The target is a DUF6415 family natural product biosynthesis protein from Streptomyces albidoflavus, possibly just one domain of it. The site combines its extended N-terminal segment with the neighbouring helices, and the binder is a nanobody.

Target sequence: MPTTETIEDLIEEGLRQGPVPSYVRVGQLNQAIRTEVARAIPLVTARAEHLPDTQRAEISAAIAAAERTLAGGLGDGLVSAVAHVQLLARHARTLRSYEPDAT

Starting nanobody: EVQLVESGGGLVQPGGSLRLSCAASGRTFNVIFGGWYRQAPGKGRELVAGINVAGGDTGYADSVKGRFTISRDNAKNTLYLQMNSLRPEDTAVYYCAFIVLTVTSGSISITTYWGQGTLVTVSS

The predicted pose of the binder on its target:
């Protein structure tokens, strides 16, 4: 019986400071959350084009930060990998808050 | 849908070896993880060994480190578990699992698909 985990649950897992996930689990979170960040960027970019300059600048800065994180990777070891995934999760949450349909 | 078929289980003496295979068919694009789980009678299902598709990183339960080896054949969508130095406490039904990342309009999810299980019995 297949089981499904939503991106919302995966982002929440990436943000939590609970028990350290295995390196294998960190890799799974990395792949899913990176894909969500990449999906959200063009949608948020399109929305920003319809906003006042100050709001557009705020969103552009969030996009640039997310793109810098996407250009990186897990680093060396579990500590850096967990930190990378947590940063990706924060980016995903921020970008999703800008989407026109936040349901 | 992804369909998984395990093979290679059976009865083996302590200290023996078995090699489990898991063949995947169906919609196998965007597989991000393959793993072997086991469930002994009266216990929960536990991850024994896993491999992330990106980067090829592996992880093992402490109880099997050094004895079990997971591997994957991309071309055949097949996952293997080599089990050496088997012990009576390794007796369980072994399940393979694949995790597929699905991208739909406005949503992302991961789905874990399971095989039917293959029984491994290590008689003392």
């Amino acid at each position: 019986m297949p089981t499904t985990e939503t991106i919302e649950d995966l982002i929440e897992e990436g943000l939590r400071q609970g028990p350290v996930p295995s390196y294998v689990r960190v890799g799974q979170l990395n792949q899913a959350i990176r894909t969500e960040v990449a999906r959200a960027i063009p949608l948020v970019t399109a929305r920003a084009e319809h906003l006042p300059d100050t709001q557009r600048a705020e969103i552009s800065a969030a996009i640039a930060a997310a793109e810098r994180t996407l250009a990186g990777g897990l680093g060396d070891g579990l500590v850096s990998a967990v930190a990378h995934v947590q940063l990706l999760a924060r980016h995903a949450r921020t970008l999703r808050s800008y989407e026109p349909d936040a349901t | 849908e992804v369909q998984l078929v395990e093979s290679g289980g059976g009865l083996v003496q302590p200290g023996g070896s078995l090699r489990l295979s898991c063949a995947a068919s169906g919609r196998t694009f965007n597989v991000i993880f393959g793993g072997w789980y086991r469930q002994a009678p009266g216990k929960g299902r536990e991850l024994v060994a896993g491999i992330n598709v990106a980067g090829g990183d592996t992880g093992y339960a402490d109880s099997v480190k050094g004895r079990f080896t997971i591997s994957r054949d991309n071309a055949k969508n097949t996952l293997y578990l080599q089990m050496n130095s088997l012990r009576p406490e390794d007796t369980a039904v072994y399940y393979c699992a694949f995790i597929v990342l699905t991208v739909t309009s406005g949503s992302i999810s991961i789905t874990t698909y399971w095989g039917q299980g293959t029984l491994v019995t290590v008689s003392s």

All structures and binding outcomes here are computed predictions, with nothing measured in an assay. Residues are numbered sequentially along each chain, not by an antibody scheme.

At the start, the binder's CDR3 pairs like a β-strand with the target's N-terminus: binder residues Ile108, Ile110 and Thr112 make backbone hydrogen bonds to Ile7, Glu5 and Thr3, respectively. CDR1 and CDR2 meet the target helix around Val24 and Gln28. Each design is compared with the baseline, the best design so far.

Will I108Q let the binder engage the target more strongly? No, predicted binding is far weaker. The binder's Ile108 lies against the target's Ile7, Thr35, Glu36 and Arg39, and with glutamine there, no reliable bound arrangement emerges. Despite the charged neighbours, this spot probably wants a nonpolar group against Ile7 and the carbon portions of the other side chains.

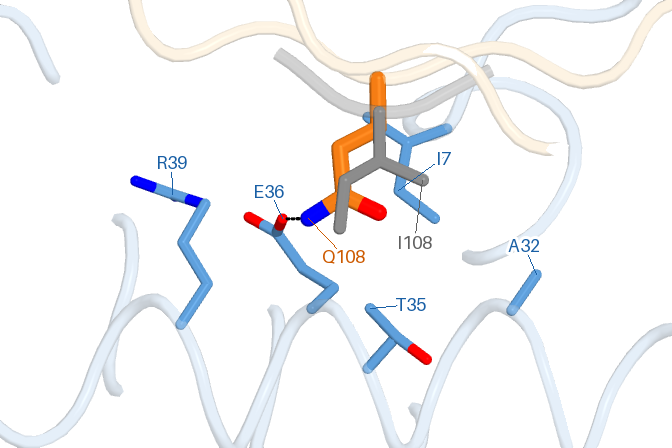
I108Q near the target's Ile7, Thr35, Glu36 and Arg39, with the old side chain gray, the new one orange and target residues blue. Dashes in these pictures mark polar contacts in a single prediction; only those that persist from model to model count as bonds in the text.

Does V103Y/I110V improve complementarity at the interface? No, modelled binding worsens sharply, and the binder has no convincing placement. Its Val103 only grazes the target's Thr35 in the baseline, while its Ile110 rests against Glu5 and Leu10. Tyrosine may crowd the edge of the site, or valine may be too short to cover Leu10; the paired swaps leave this open.

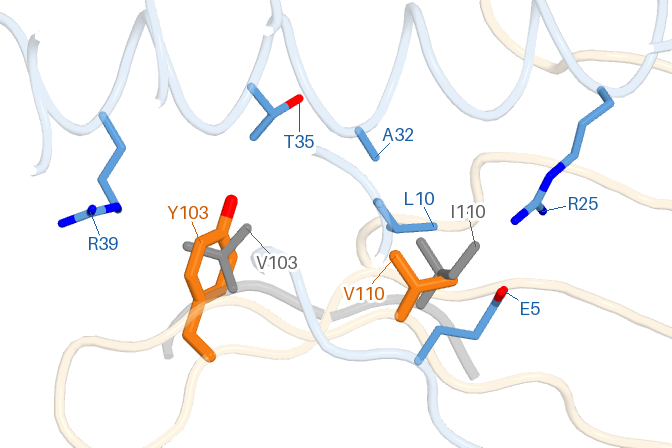
V103Y/I110V with the target's Glu5, Leu10, Thr35 and Arg39.

Does I110L weaken or strengthen the association? It strengthens it in the prediction and becomes the baseline. Leucine keeps the backbone bond to the target's Glu5 and the contact with Leu10, but trades packing against Glu5 for Ala32. It branches farther from the backbone than isoleucine, which seems to suit this nonpolar patch. Elsewhere, the binder's Ile32 gains contact with Gln28 and its Asn52 slips off Gly27.

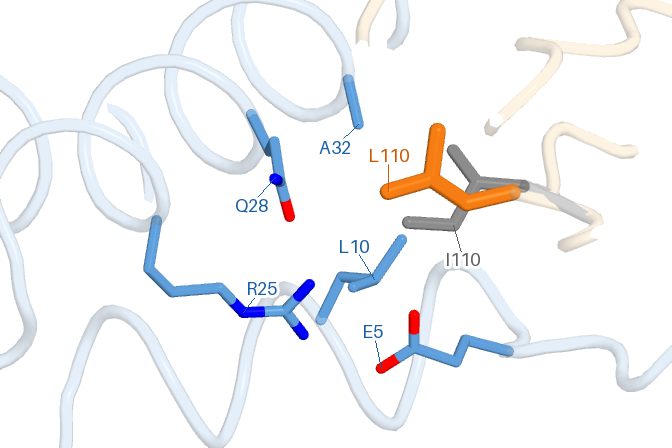
I110L among the target's Glu5, Leu10 and Ala32.

True or false: L101V/I108V and the baseline bind about equally? True, by prediction, so the baseline stays. The binder's Val101 keeps the target's Thr35 but loses the contact leucine makes with Ala32. Val108 retains isoleucine's backbone bond to Ile7 and its packing with Ile7, Thr35 and Glu36. Slightly smaller hydrophobic side chains appear to cover enough of this surface.

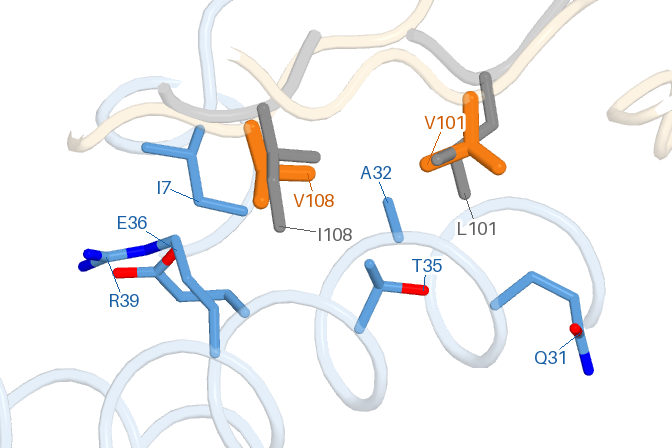
L101V/I108V beside the target's Ile7, Ala32, Thr35 and Glu36.

Does N52D/T111S disrupt the association? Yes, the computed loss is large. Serine preserves the hydrogen bond from binder position 111 to the target's Thr4, but Asp52 gives up asparagine's packing and backbone bond with Val24 and bonds to Gln31 instead. The binder's Leu47 gains Val24, while its Ile32 loses Gln28 and its Asp57 loses Tyr23. A charge beside nonpolar Val24 is the likelier trouble, though neither swap is tested alone.

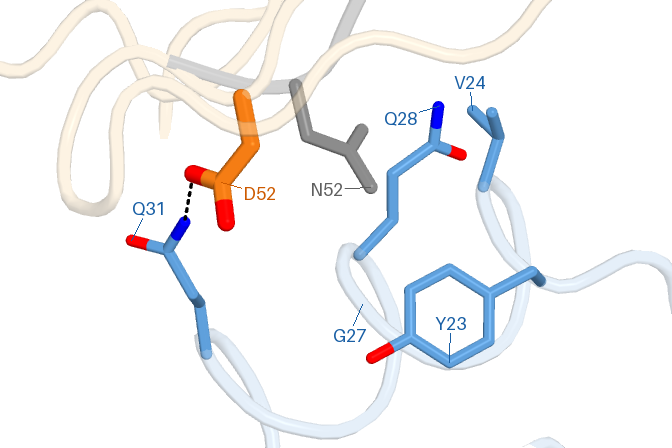
N52D near the target's Val24, Gly27 and Gln31.

Will L101V/S109E give the binder a firmer hold? No, the expected hold is much weaker. The binder's Val101 now only skims the target's Thr35. Glu109 settles against Thr4, where serine lightly brushes Thr4, Glu5 and Thr6, and the binder's Asn52 regains Gly27. Since L101V is tolerated alongside I108V, suspicion falls on the glutamate, perhaps because it brings negative charge near the target's Glu5.

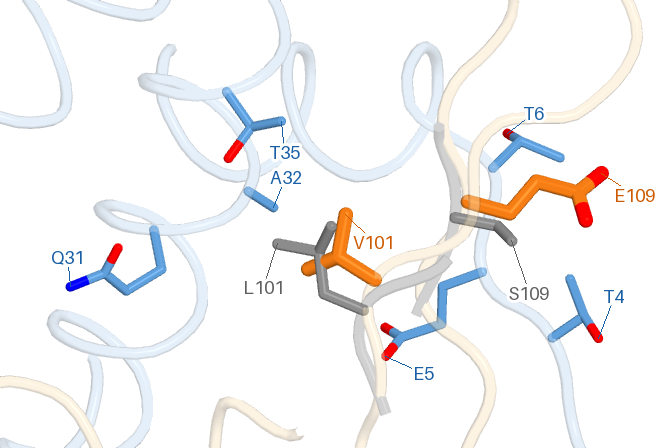
S109E and L101V with the target's Thr4, Glu5, Thr6 and Thr35.

Does F33L/T112D improve the fit? No, predicted binding falls steeply, leaving no trustworthy complex. In the baseline, the binder's Phe33 covers the target's Val24 and Gln28, and its Thr112 pairs with Thr3. Leucine lacks the ring's broad face and aspartate is a poor strand former, so either swap could be responsible.

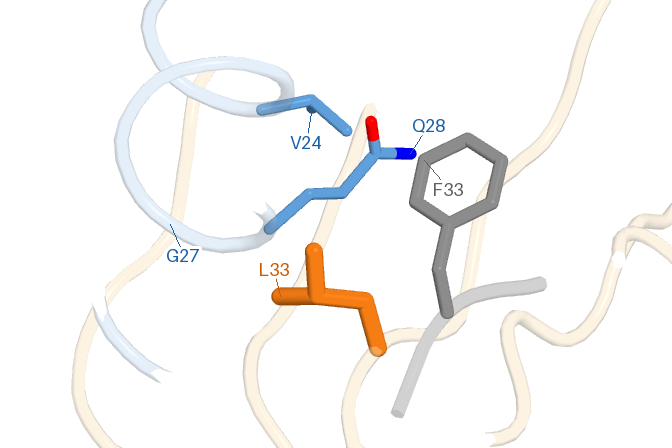
F33L beside the target's Val24, Gly27 and Gln28.

Does I32F weaken or strengthen the association? It weakens it in the model. The binder's Phe32 keeps isoleucine's contact with the target's Gln28 and adds Gln31, and its Leu47 picks up Val24. However, its Asn52 loses both packing and hydrogen bonding with Val24, and its Asp57 leaves Tyr23. The bulky ring seems to gain its extra contact by displacing CDR2.

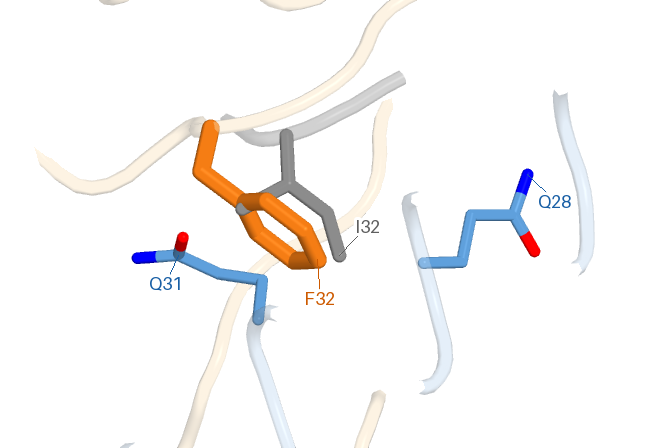
I32F against the target's Gln28 and Gln31.

True or false: N52D/L110F binds about as well as the baseline? False; it is predicted to bind far worse, with no dependable docking. Aspartate again replaces the binder's Asn52, which sits by the target's Val24, and phenylalanine may be too large for leucine's place between Leu10 and Ala32. Because N52D also appears in an earlier poor design, the ring's own effect is uncertain.

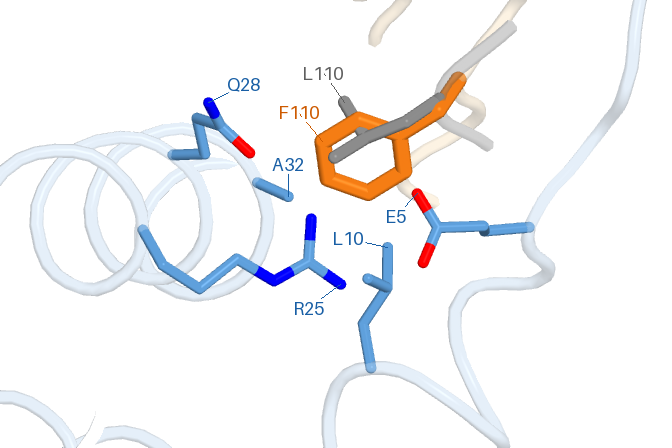
L110F laid onto the baseline's pose, near the target's Glu5, Leu10 and Ala32.

Does T58V disrupt the association? No, computed binding is essentially unaffected, and the swap is not carried forward. Threonine and valine have similar shapes, and at binder position 58 both make only glancing contact with the target's Val24. Exchanging a hydroxyl for a methyl probably matters little this far out.

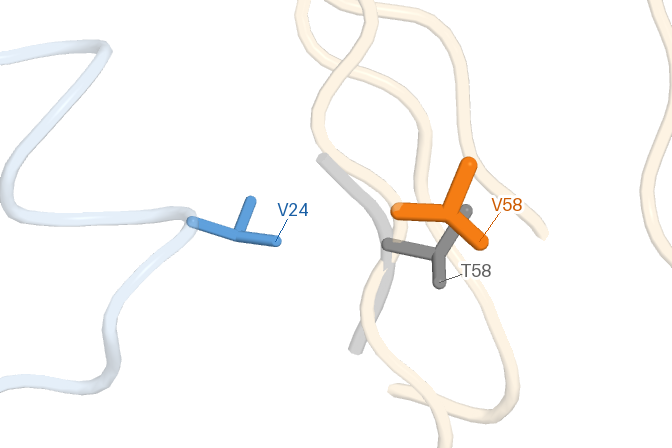
T58V near the target's Val24.

Will L101P/T112Y let the binder engage more strongly? No, modelled engagement is far weaker, and the binder's position becomes uncertain. Its Leu101 normally lies against the target's Ala32 and Thr35, and its Thr112 bonds to the backbone of Thr3. Proline removes a backbone NH and may distort CDR3, while tyrosine adds bulk to the paired strand. Their effects cannot be separated here.

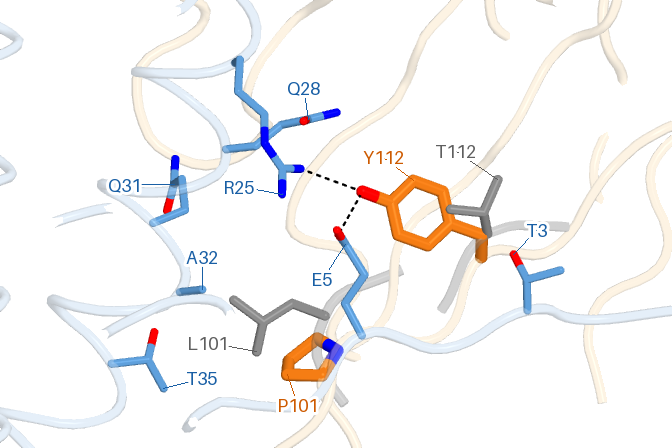
L101P/T112Y with the target's Thr3, Ala32 and Thr35.

Does G59P/L101N make the surfaces more complementary? No, expected binding is much worse, and no credible bound structure results. The binder's Gly59 only brushes the target's Val24, but proline could strain the backbone there. Asparagine at 101 puts a polar amide where leucine covers Ala32 and Thr35. Both are plausible causes.

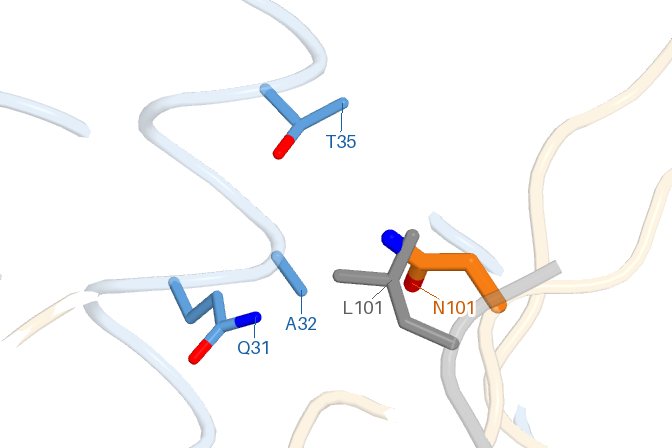
L101N beside the target's Gln31, Ala32 and Thr35.

Does D57L/V103A weaken or strengthen the association? The prediction is that it weakens it. The binder's Asp57 rests against the target's Tyr23, whereas Leu57 loses that contact and merely skims Leu74. Ala103 gives up valine's faint touch on Thr35, and the binder's Asn52 regains Gly27. Losing Tyr23 looks like the greater cost, though the pair does not prove it.

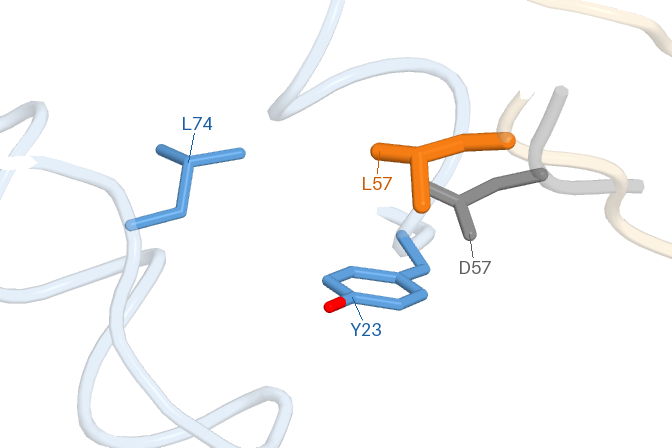
D57L with the target's Tyr23 and Leu74.

True or false: F33I/L110K and the baseline bind about equally? False; computed binding is far poorer, and the complex cannot be placed with confidence. Isoleucine removes the binder's aromatic cover over the target's Val24 and Gln28. Lysine might seem a partner for Glu5, but it replaces a leucine facing nonpolar Leu10 and Ala32, where a charge would probably be costly. Either change could account for the loss.

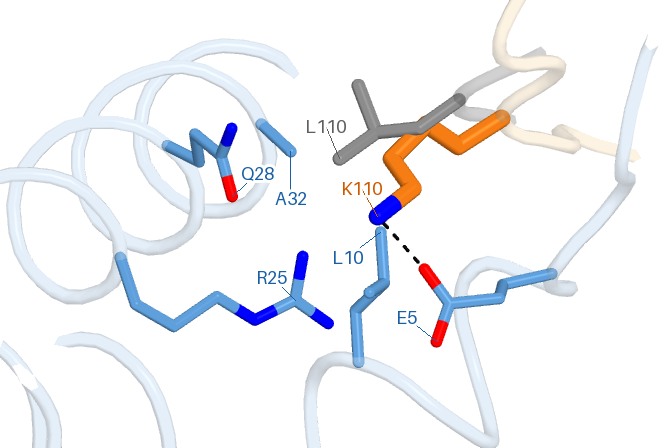
L110K among the target's Glu5, Leu10 and Ala32.

Does N52L/I108V disrupt the association? No, predicted binding improves, and both swaps enter the baseline. The binder's Leu52 gives up asparagine's hydrogen bond to the target's Val24 but nestles against Val24 and Gly27. Glycine has no side chain, leaving a shallow hollow that plausibly suits leucine. Val108 keeps its backbone bond to Ile7 and its packing with Ile7, Thr35 and Glu36, and adds Ala32. The earlier design containing I108V is neutral, which hints at Leu52 as the main contributor without isolating it.

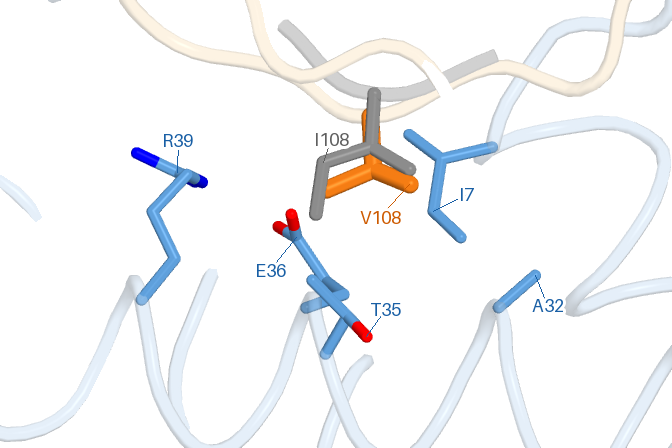
I108V among the target's Ile7, Ala32, Thr35 and Glu36.

Will L101I/G106D let the binder engage more strongly? No, it engages about as strongly in the model, so the baseline stays. The binder's Ile101 keeps leucine's contacts with the target's Gln31 and Thr35 but loses Ala32. In the baseline, the backbone of binder Gly106 hydrogen bonds to Arg39; Asp106 loses that bond and only grazes Arg39 and Arg96. The opposite charges form no evident salt bridge, and the contacts do not show why the losses cost so little.

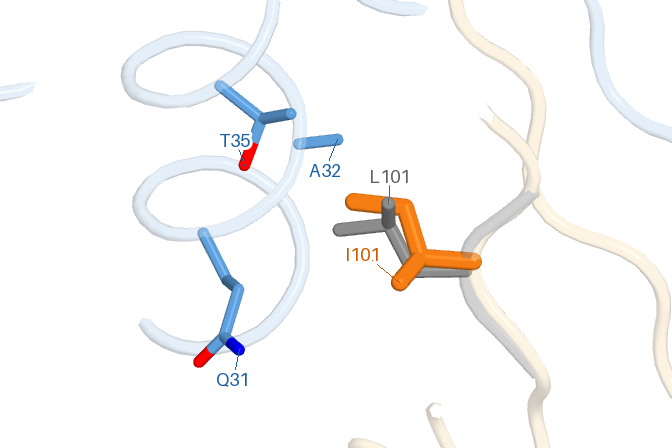
L101I beside the target's Gln31, Ala32 and Thr35.

The best design overall is N52L/I108V/I110L. Its modelled interface is confident, and it is predicted to bind far better than the starting nanobody.

Final nanobody: EVQLVESGGGLVQPGGSLRLSCAASGRTFNVIFGGWYRQAPGKGRELVAGILVAGGDTGYADSVKGRFTISRDNAKNTLYLQMNSLRPEDTAVYYCAFIVLTVTSGSVSLTTYWGQGTLVTVSS

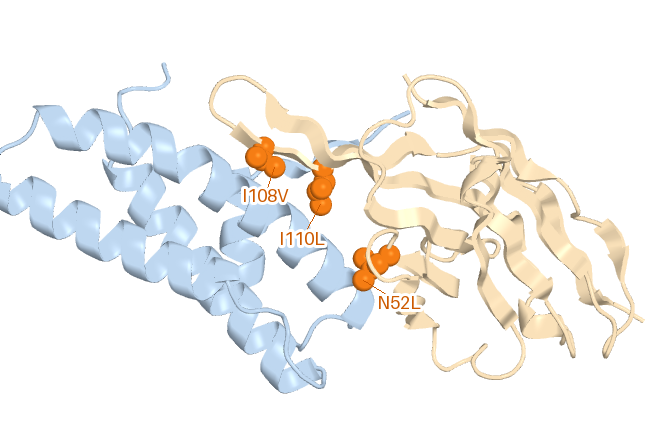
The whole final complex, with the target pale blue, the binder pale orange and the side chains that differ from the start as orange spheres.

For this target, the predictions favor a CDR3 strand whose positions 108, 110 and 112 pair with the backbone of the target's Ile7, Glu5 and Thr3. Alongside it, the binder's Thr111 bonds to Thr4, Tyr113 rests on Pro2 and Gly106 bonds to Arg39. Modestly sized nonpolar side chains suit the adjoining surface: valine or isoleucine at 108 against Ile7, leucine at 110 against Leu10 and Ala32, and leucine at 101 against Thr35, with valine or isoleucine tolerated there in some combinations.

Along the target helix, they favor leucine at binder position 52 over Val24 and Gly27, while keeping Phe33 on Val24 and Gln28, Ile32 and Ile99 on Gln28, and Asp57 on Tyr23.

The clearest things to avoid are glutamine at 108 and phenylalanine at 32. Paired swaps give less certain warnings against charges at 52, 109, 110 and 112, prolines at 59 and 101, asparagine at 101, bulky rings at 103, 110 and 112, and removing the ring at 33. Overall, the predictions favor keeping the backbone pairing intact and fitting aliphatic side chains closely around it.